Scientist: How does a nanobody grip a site where acidic and basic side chains crowd around a few hydrophobic ones? Covering a charge costs it water, so it usually needs a partner in return. The target is a DUF4911 domain-containing protein from Sandaracinus amylolyticus.

Target sequence: MSDTTDGASHVPLGEGLVVRRLRMQPSDIVRLRGILAGYDGLASAHGDRTGVVVLVTTTDREAELDEWLEDVAREIALEVIAE

Starting nanobody: QVQLVESGGGLVQAGGSLRLSCAVSGRTLSIYAVGWFRQAPGKEREFVAGIQWKSGKTYVADSAKGRFTISRDNAKNSVYLQMDSLKPEDTALYYCAATNRYIRLSEATVDSFDYWGQGTQVTVSS

Structure prediction before any mutation:
């Protein structure tokens, strides 16, 4: 807490990351990355062969990411994994 | 595993109010959304209202708009359906359901939800 200065309440302004951990069919990871590439840096995707994907974005884009995931969910089954 | 237990059903006069509760337990951090469905005798189960678990965004089906409100108590891991201005047509078995999947609540169907409670009966008399 390098809060030091303000002291009062610690308010994270525009800093910090939002993480979404998802499970999907392993074959769908390539599709998800391909779709994501068209969205101008909305999130970074870090996937593995087991079907687990971690999406990382900034706090100011959290709502946009969730809406995007709702749209993708029409084509790819996306399951939430505990954060 | 997510477990859901409904309560609060009963007999109420038309025009009255009732609040249903859904206690959610188990792996609740994996939940994306919780919803209420209802099934009248001889009819198919239909979506009534839903709430996104983390954001708190809600959706209420047209048949219940303006009369029903869905809310969540984060401290108790509970979801509520406040039902006002009740009509005999609202008589049904009400189910709480949860899903781990990303879905758009305005498009929710029975198939959107993975976990179900046993239901609580609401009977609205004229």
């Amino acid at each position: 807490m390098s809060d030091t200065t303000d002291g009062a309440s610690h308010v994270p302004l525009g800093e910090g990351l939002v993480v979404r951990r998802l499970r999907m069919q392993p074959s769908d990871i390539v599709r998800l990355r391909g779709i994501l590439a068209g969205y101008d840096g909305l999130a970074s995707a870090h996937g593995d062969r087991t079907g687990v994907v971690v999406l990382v974005t900034t706090t100011d884009r959290e709502a946009e990411l969730d809406e995007w995931l709702e749209d993708v969910a029409r084509e790819i089954a996306l399951e939430v994994i505990a954060e | 595993q997510v477990q859901l237990v409904e309560s609060g059903g009963g007999l109420v006069q038309a025009g009255g109010s009732l609040r249903l509760s859904c206690a959610v337990s188990g792996r609740t951090l994996s939940i994306y959304a919780v919803g209420w469905f209802r099934q009248a005798p001889g009819k198919e189960r239909e979506f009534v209202a839903g709430i996104q678990w983390k954001s708190g965004k809600t959706y209420v089906a047209d048949s219940a708009k303006g009369r029903f409100t869905i809310s969540r108590d984060n401290a108790k891991n509970s979801v509520y359906l406040q039902m006002d201005s009740l009509k005999p047509e609202d008589t049904a078995l009400y189910y709480c359901a949860a899903t781990n999947r990303y879905i758009r609540l305005s498009e929710a169907t029975v198939d959107s939800f993975d976990y179900w409670g046993q239901g609580t009966q609401v009977t609205v008399s004229s």

Colleague: Every structure and outcome we discuss is a computational prediction, not a measurement. With each chain numbered sequentially, the target offers D66, E70, D71 and R74 on a helix, R20 and L22 on a strand, and L78 and V80 in a loop. Each variant is built on and compared with the incumbent, the best design so far.

Scientist: Take Y32I/Y102T/E107R in the binder. Y32, in CDR1, hydrogen-bonds to target E70 and rests against V80. In CDR3, Y102 hydrogen-bonds to target R20 and D66 and lies among L22, L69, L78 and V80, while E107 forms a salt bridge with target R74.

Colleague: Predicted binding is much weaker, with no reliable pose. Threonine probably cannot fill the ring's space, and arginine would face another positive charge, but the effects cannot be separated.

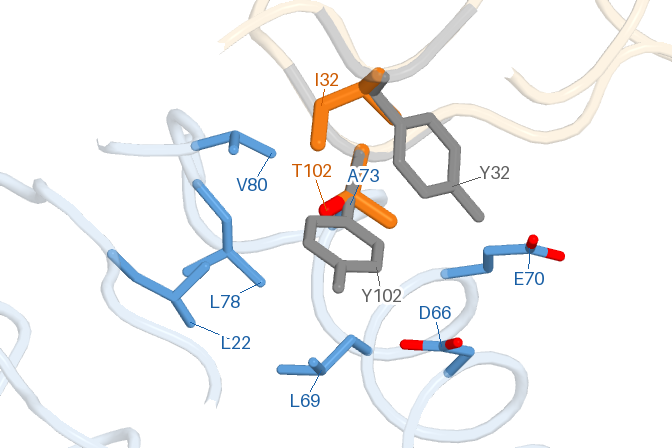
Binder Y102T and Y32I overlaid on the incumbent's pose near target D66, E70 and V80, with old side chains gray, new ones orange and target residues blue. These views use one predicted model apiece and draw its polar contacts as dashes; the text goes by what most predictions agree on, which may be fewer bonds.

Scientist: What about Y32F/R101T/E107Q? Binder Y32 and E107 engage target E70 and R74, while R101, in CDR3, only grazes target L78 and E79.

Colleague: This is predicted to destabilize the complex greatly, leaving the binder's placement uncertain. A hydroxyl and two charges disappear together, so no single substitution can take the blame.

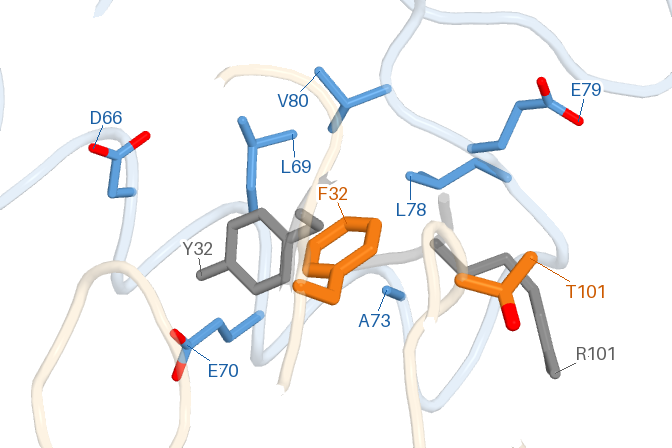
Binder Y32F and R101T beside target E70, L78, E79 and V80.

Scientist: And L29V/N100Y/E107Y? L29, in CDR1, leans on target A82, N100, in CDR3, shares a backbone hydrogen bond with target V80, and E107 pairs with target R74.

Colleague: The variant has far weaker predicted binding. V29 and Y100 keep the old contacts, but Y107 merely lies against target R74, and binder Y102 loses its hydrogen bond to target D66. The missing salt bridge is a plausible contributor, though it is not isolated here.

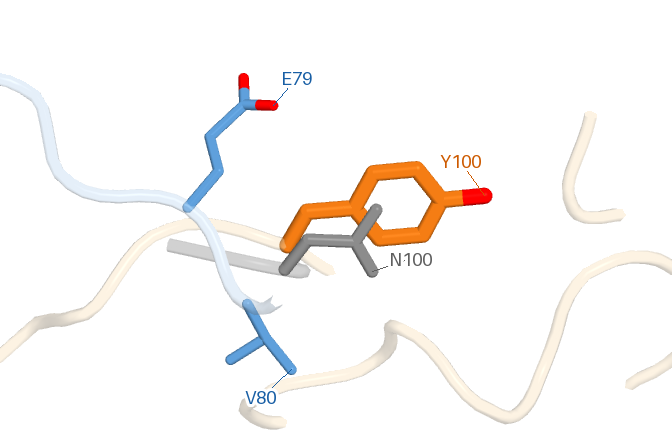
Binder N100Y with target E79 and V80.

Scientist: Consider Y102W alone. Besides its side-chain contacts, the tyrosine makes a backbone hydrogen bond with target L78.

Colleague: It is predicted to destabilize the complex severely, and no dependable pose emerges. Tryptophan is larger and lacks the hydroxyl, so it may fit poorly alongside the binder's present residues.

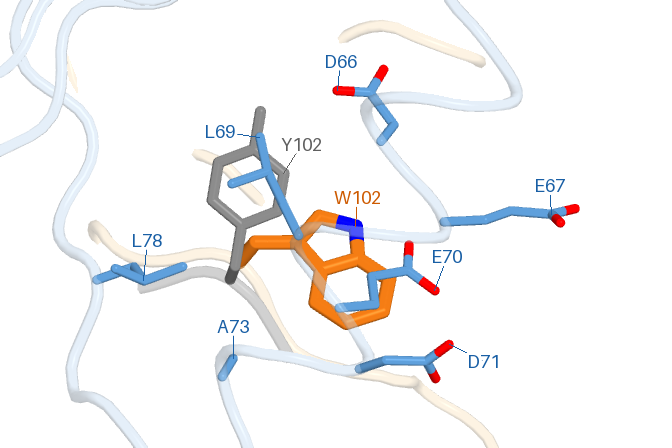
Binder Y102W overlaid on the incumbent's pose near target D66, L69, E70 and L78.

Scientist: How does S30Y/Y32L/Y102E fare? S30, in CDR1, hydrogen-bonds to the backbone of target A82, and both existing tyrosines touch target V80.

Colleague: Predicted binding is much weaker, with no trustworthy contacts to inspect. Glutamate would bring a negative charge near target D66 and several leucines, which seems costly, although the CDR1 substitutions may also matter.

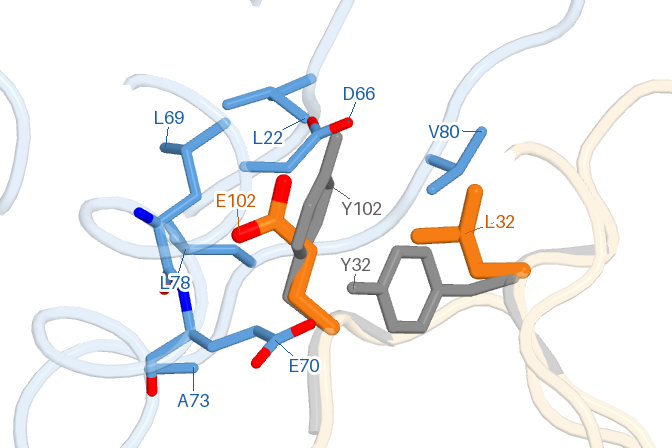
Binder Y102E and Y32L overlaid on the incumbent's pose near target L22, D66, L69 and V80.

Scientist: What does R104G do? This CDR3 arginine forms salt bridges with target E70 and D71, but sits close to the positive target R74.

Colleague: Removing it is predicted to destabilize the complex greatly, and the pose becomes unreliable. Any relief from repulsion is presumably outweighed by leaving the acids without this partner, and glycine may also loosen the loop.

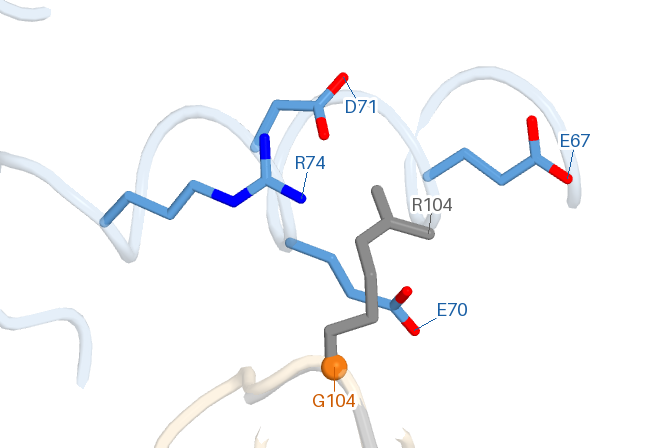
Binder R104G overlaid on the incumbent's pose near target E70, D71 and R74.

Scientist: And Y102Q, replacing the ring that lies against target L22, L69, L78 and V80?

Colleague: Predicted binding is far weaker, without a settled pose. Glutamine can form hydrogen bonds, but probably offers too little nonpolar surface. The starting design remains the incumbent.

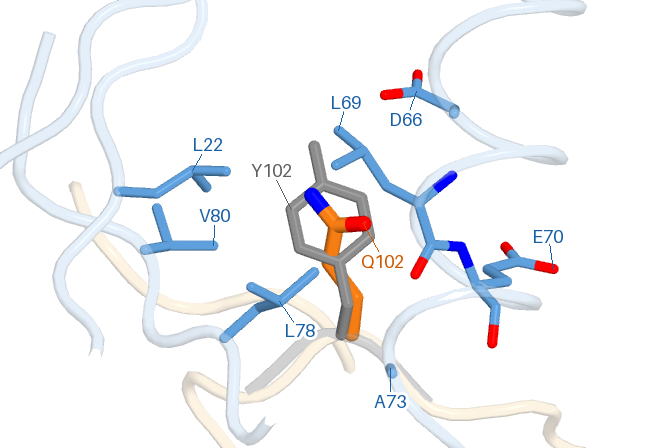
Binder Y102Q overlaid on the incumbent's pose near target L22, L69, L78 and V80.

Scientist: Take Q52K/Y102W/R104H. Q52, in CDR2, hydrogen-bonds to target E70, Y102 covers the hydrophobic patch, and R104 bridges target E70 and D71.

Colleague: Predicted binding is stronger, and all three substitutions enter the new incumbent. K52 forms a salt bridge with target E70. W102 gives up the tyrosine's side-chain hydrogen bonds and its contact with target V80, but keeps the backbone bond and nestles against target R20, L22, D66, L69, E70 and L78. H104 hydrogen-bonds to target E70, D71 and R74.

Since Y102W alone is unfavorable, context matters. Perhaps moving the positive charge from binder position 104 to 52 satisfies target E70 with less repulsion from R74, while the shorter histidine leaves room for tryptophan. No one substitution can claim the gain.

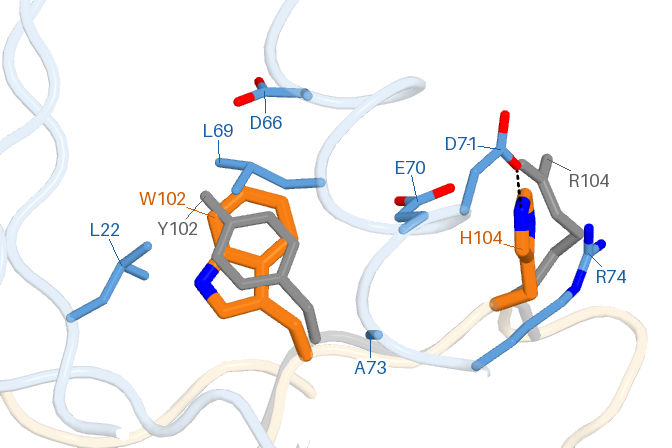
Binder Y102W and R104H with target L22, D66, L69, E70, D71 and R74.

Scientist: What about I103L? That CDR3 isoleucine only brushes target E70.

Colleague: It is predicted to stabilize the complex greatly and joins the incumbent. Leucine makes only glancing contact with target E70 and A73, and binder H104 stops packing against target R74. These contacts do not explain so large a gain. Moving the side-chain branch away from the backbone might ease the loop's conformation.

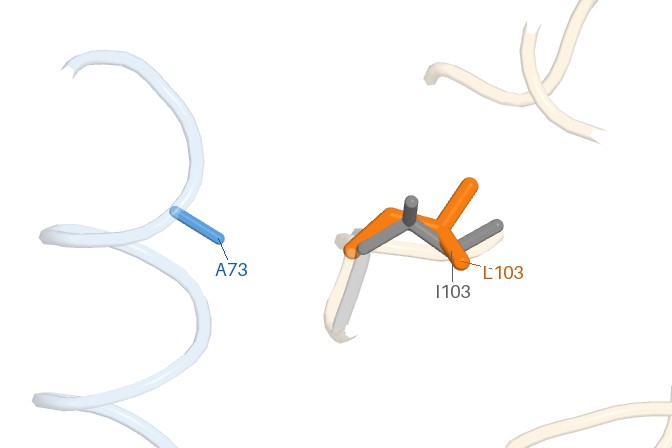
Binder I103L beside target A73.

Scientist: And W102H? The tryptophan stretches from target R20 and L22 across to the helix.

Colleague: Predicted binding becomes much weaker, and the binder cannot be placed reliably. Histidine is aromatic, but its small, polar ring probably covers too little of the target's leucines.

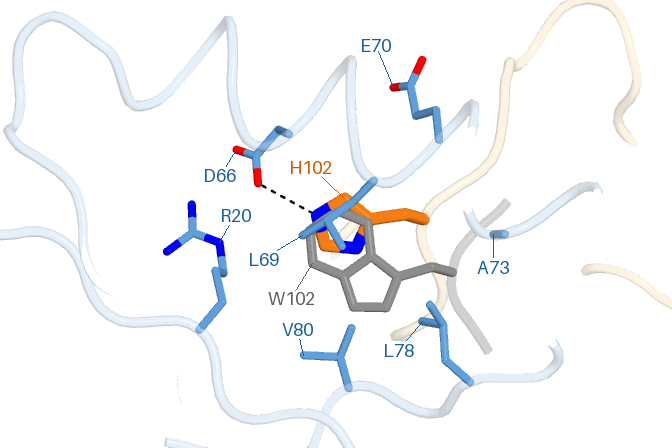
Binder W102H with target R20, D66, L69 and L78.

Scientist: Consider Y32Q/N100G/R101H. Y32 contacts target E70 and V80, N100 bonds to the backbone of target V80, and R101 skims target L78 and E79.

Colleague: Together they are predicted to destabilize the complex severely, with no clear pose. Glycine can still make backbone hydrogen bonds, but its flexibility, or the loss of the ring at binder position 32, could undermine the pairing with the target loop.

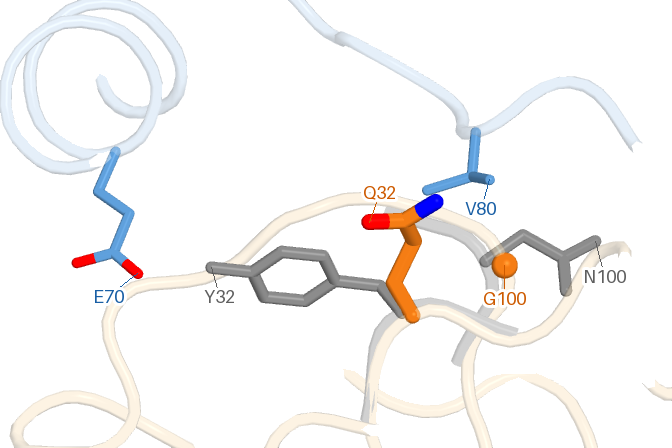
Binder Y32Q and N100G overlaid on the incumbent's pose near target E70 and V80.

Scientist: What happens with S30D/K52F? S30 now only lightly touches target V80 and A82, and K52 pairs with target E70.

Colleague: Predicted binding is far weaker, and the arrangement is uncertain. The pair removes a salt bridge and makes the binder more negative against an acidic site. Either substitution could be responsible.

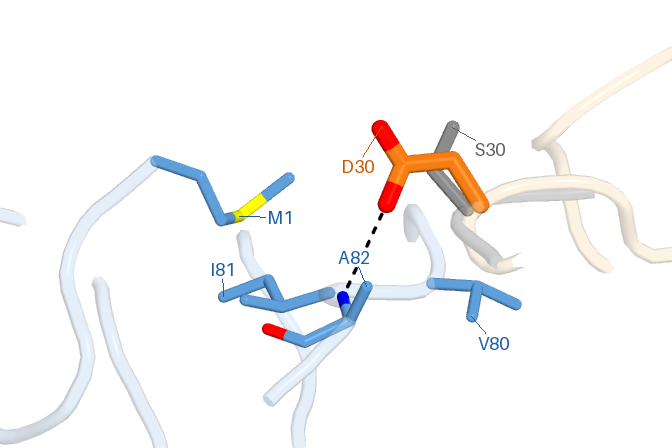
Binder S30D near target M1, V80, I81 and A82.

Scientist: And Y32F/R101F? Y32 still hydrogen-bonds to target E70 and touches V80, while R101 hardly reaches target L78 and E79.

Colleague: This pair is predicted to stabilize the complex, and both are carried forward. F32 loses the hydrogen bond but stays against target V80, and F101 lies across target A77, L78 and E79. The added packing may help, and the hydroxyl may be dispensable with binder K52 and H104 attending to target E70. Y32F also appears in an earlier unfavorable variant, so its own contribution remains unknown.

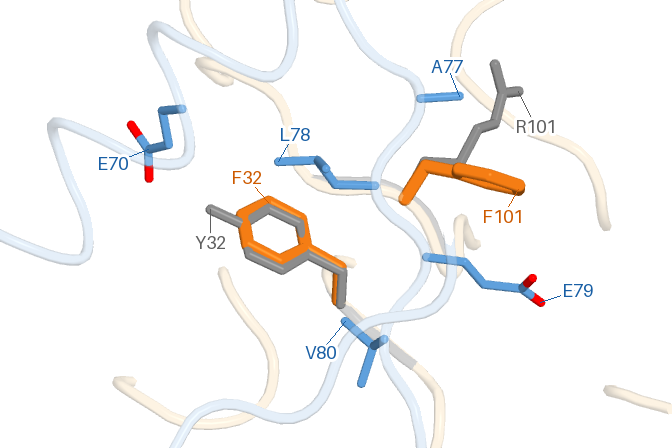
Binder R101F and Y32F with target E70, A77, L78, E79 and V80.

Scientist: How about S30D/F32L/W102E? S30 grazes target V80 and A82, F32 rests on target V80, and W102 covers the leucines beside target D66.

Colleague: Much weaker binding is predicted, with no credible pose. As with the earlier glutamate at binder position 102, a carboxylate among the target's leucines and acids is a likely liability, though again it has company.

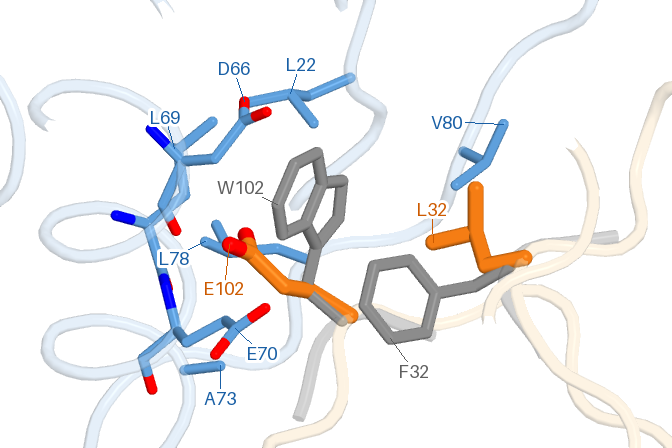
Binder W102E and F32L overlaid on the incumbent's pose near target L22, D66, L69 and V80.

Scientist: What of E107Q by itself? The glutamate still forms its salt bridge with target R74.

Colleague: That alone is predicted to destabilize the complex greatly, leaving the pose unresolved. Glutamine has nearly the same shape without the charge, which suggests that the charge matters. The unfavorable variants with arginine or tyrosine there fit that reading.

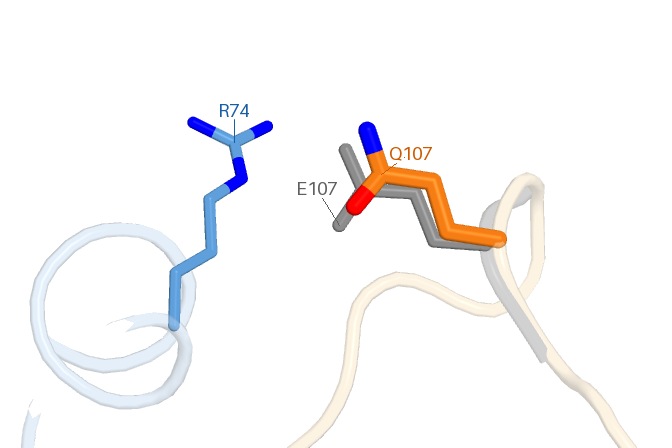
Binder E107Q overlaid on the incumbent's pose near target R74.

Scientist: And K54L/N100K/F101L? K54, in CDR2, has no consistent target contact, N100 pairs with the backbone of target V80, and F101 covers target A77, L78 and E79.

Colleague: Predicted binding is far weaker, so the incumbent stands. Leucine may cover the target loop less well than phenylalanine, but without a reliable pose the cause stays open.

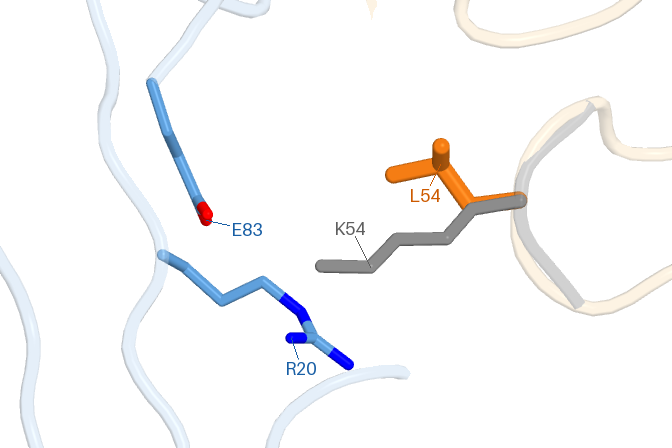
Binder K54L near target R20 and E83.

Scientist: Which design is best overall?

Colleague: The one carrying Y32F/Q52K/R101F/Y102W/I103L/R104H. Its predicted binding is much stronger than the starting design's, and its interface is modelled with confidence.

Final sequence: QVQLVESGGGLVQAGGSLRLSCAVSGRTLSIFAVGWFRQAPGKEREFVAGIKWKSGKTYVADSAKGRFTISRDNAKNSVYLQMDSLKPEDTALYYCAATNFWLHLSEATVDSFDYWGQGTQVTVSS

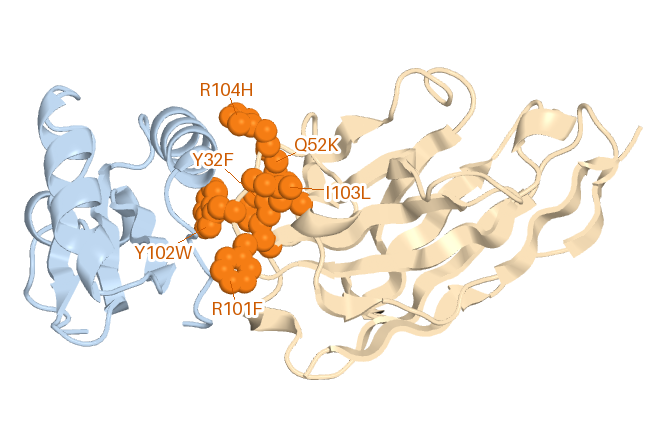
The whole final complex, with the target pale blue, the binder pale orange and side chains that differ from the start as orange spheres.

Scientist: So what does this target want from a binder?

Colleague: The predictions favor a CDR3 whose backbone pairs with target V80 and L78 through binder positions 100 and 102. Around that pairing they favor aromatic binder side chains: a large ring at 102 over the target's leucines, and phenylalanines at 32 and 101, supported as a pair, along the target loop. Tryptophan at 102 is favored only in the company of binder K52 and H104, and leucine is preferred to isoleucine at 103 for reasons the contacts leave unclear.

The charged helix calls for matched partners: binder K52 for target E70, binder H104 for target E70, D71 and R74, and binder E107 for target R74. In the binder, the predictions argue against small or strongly polar side chains at 102, glycine at 104, and any loss of the negative charge at 107.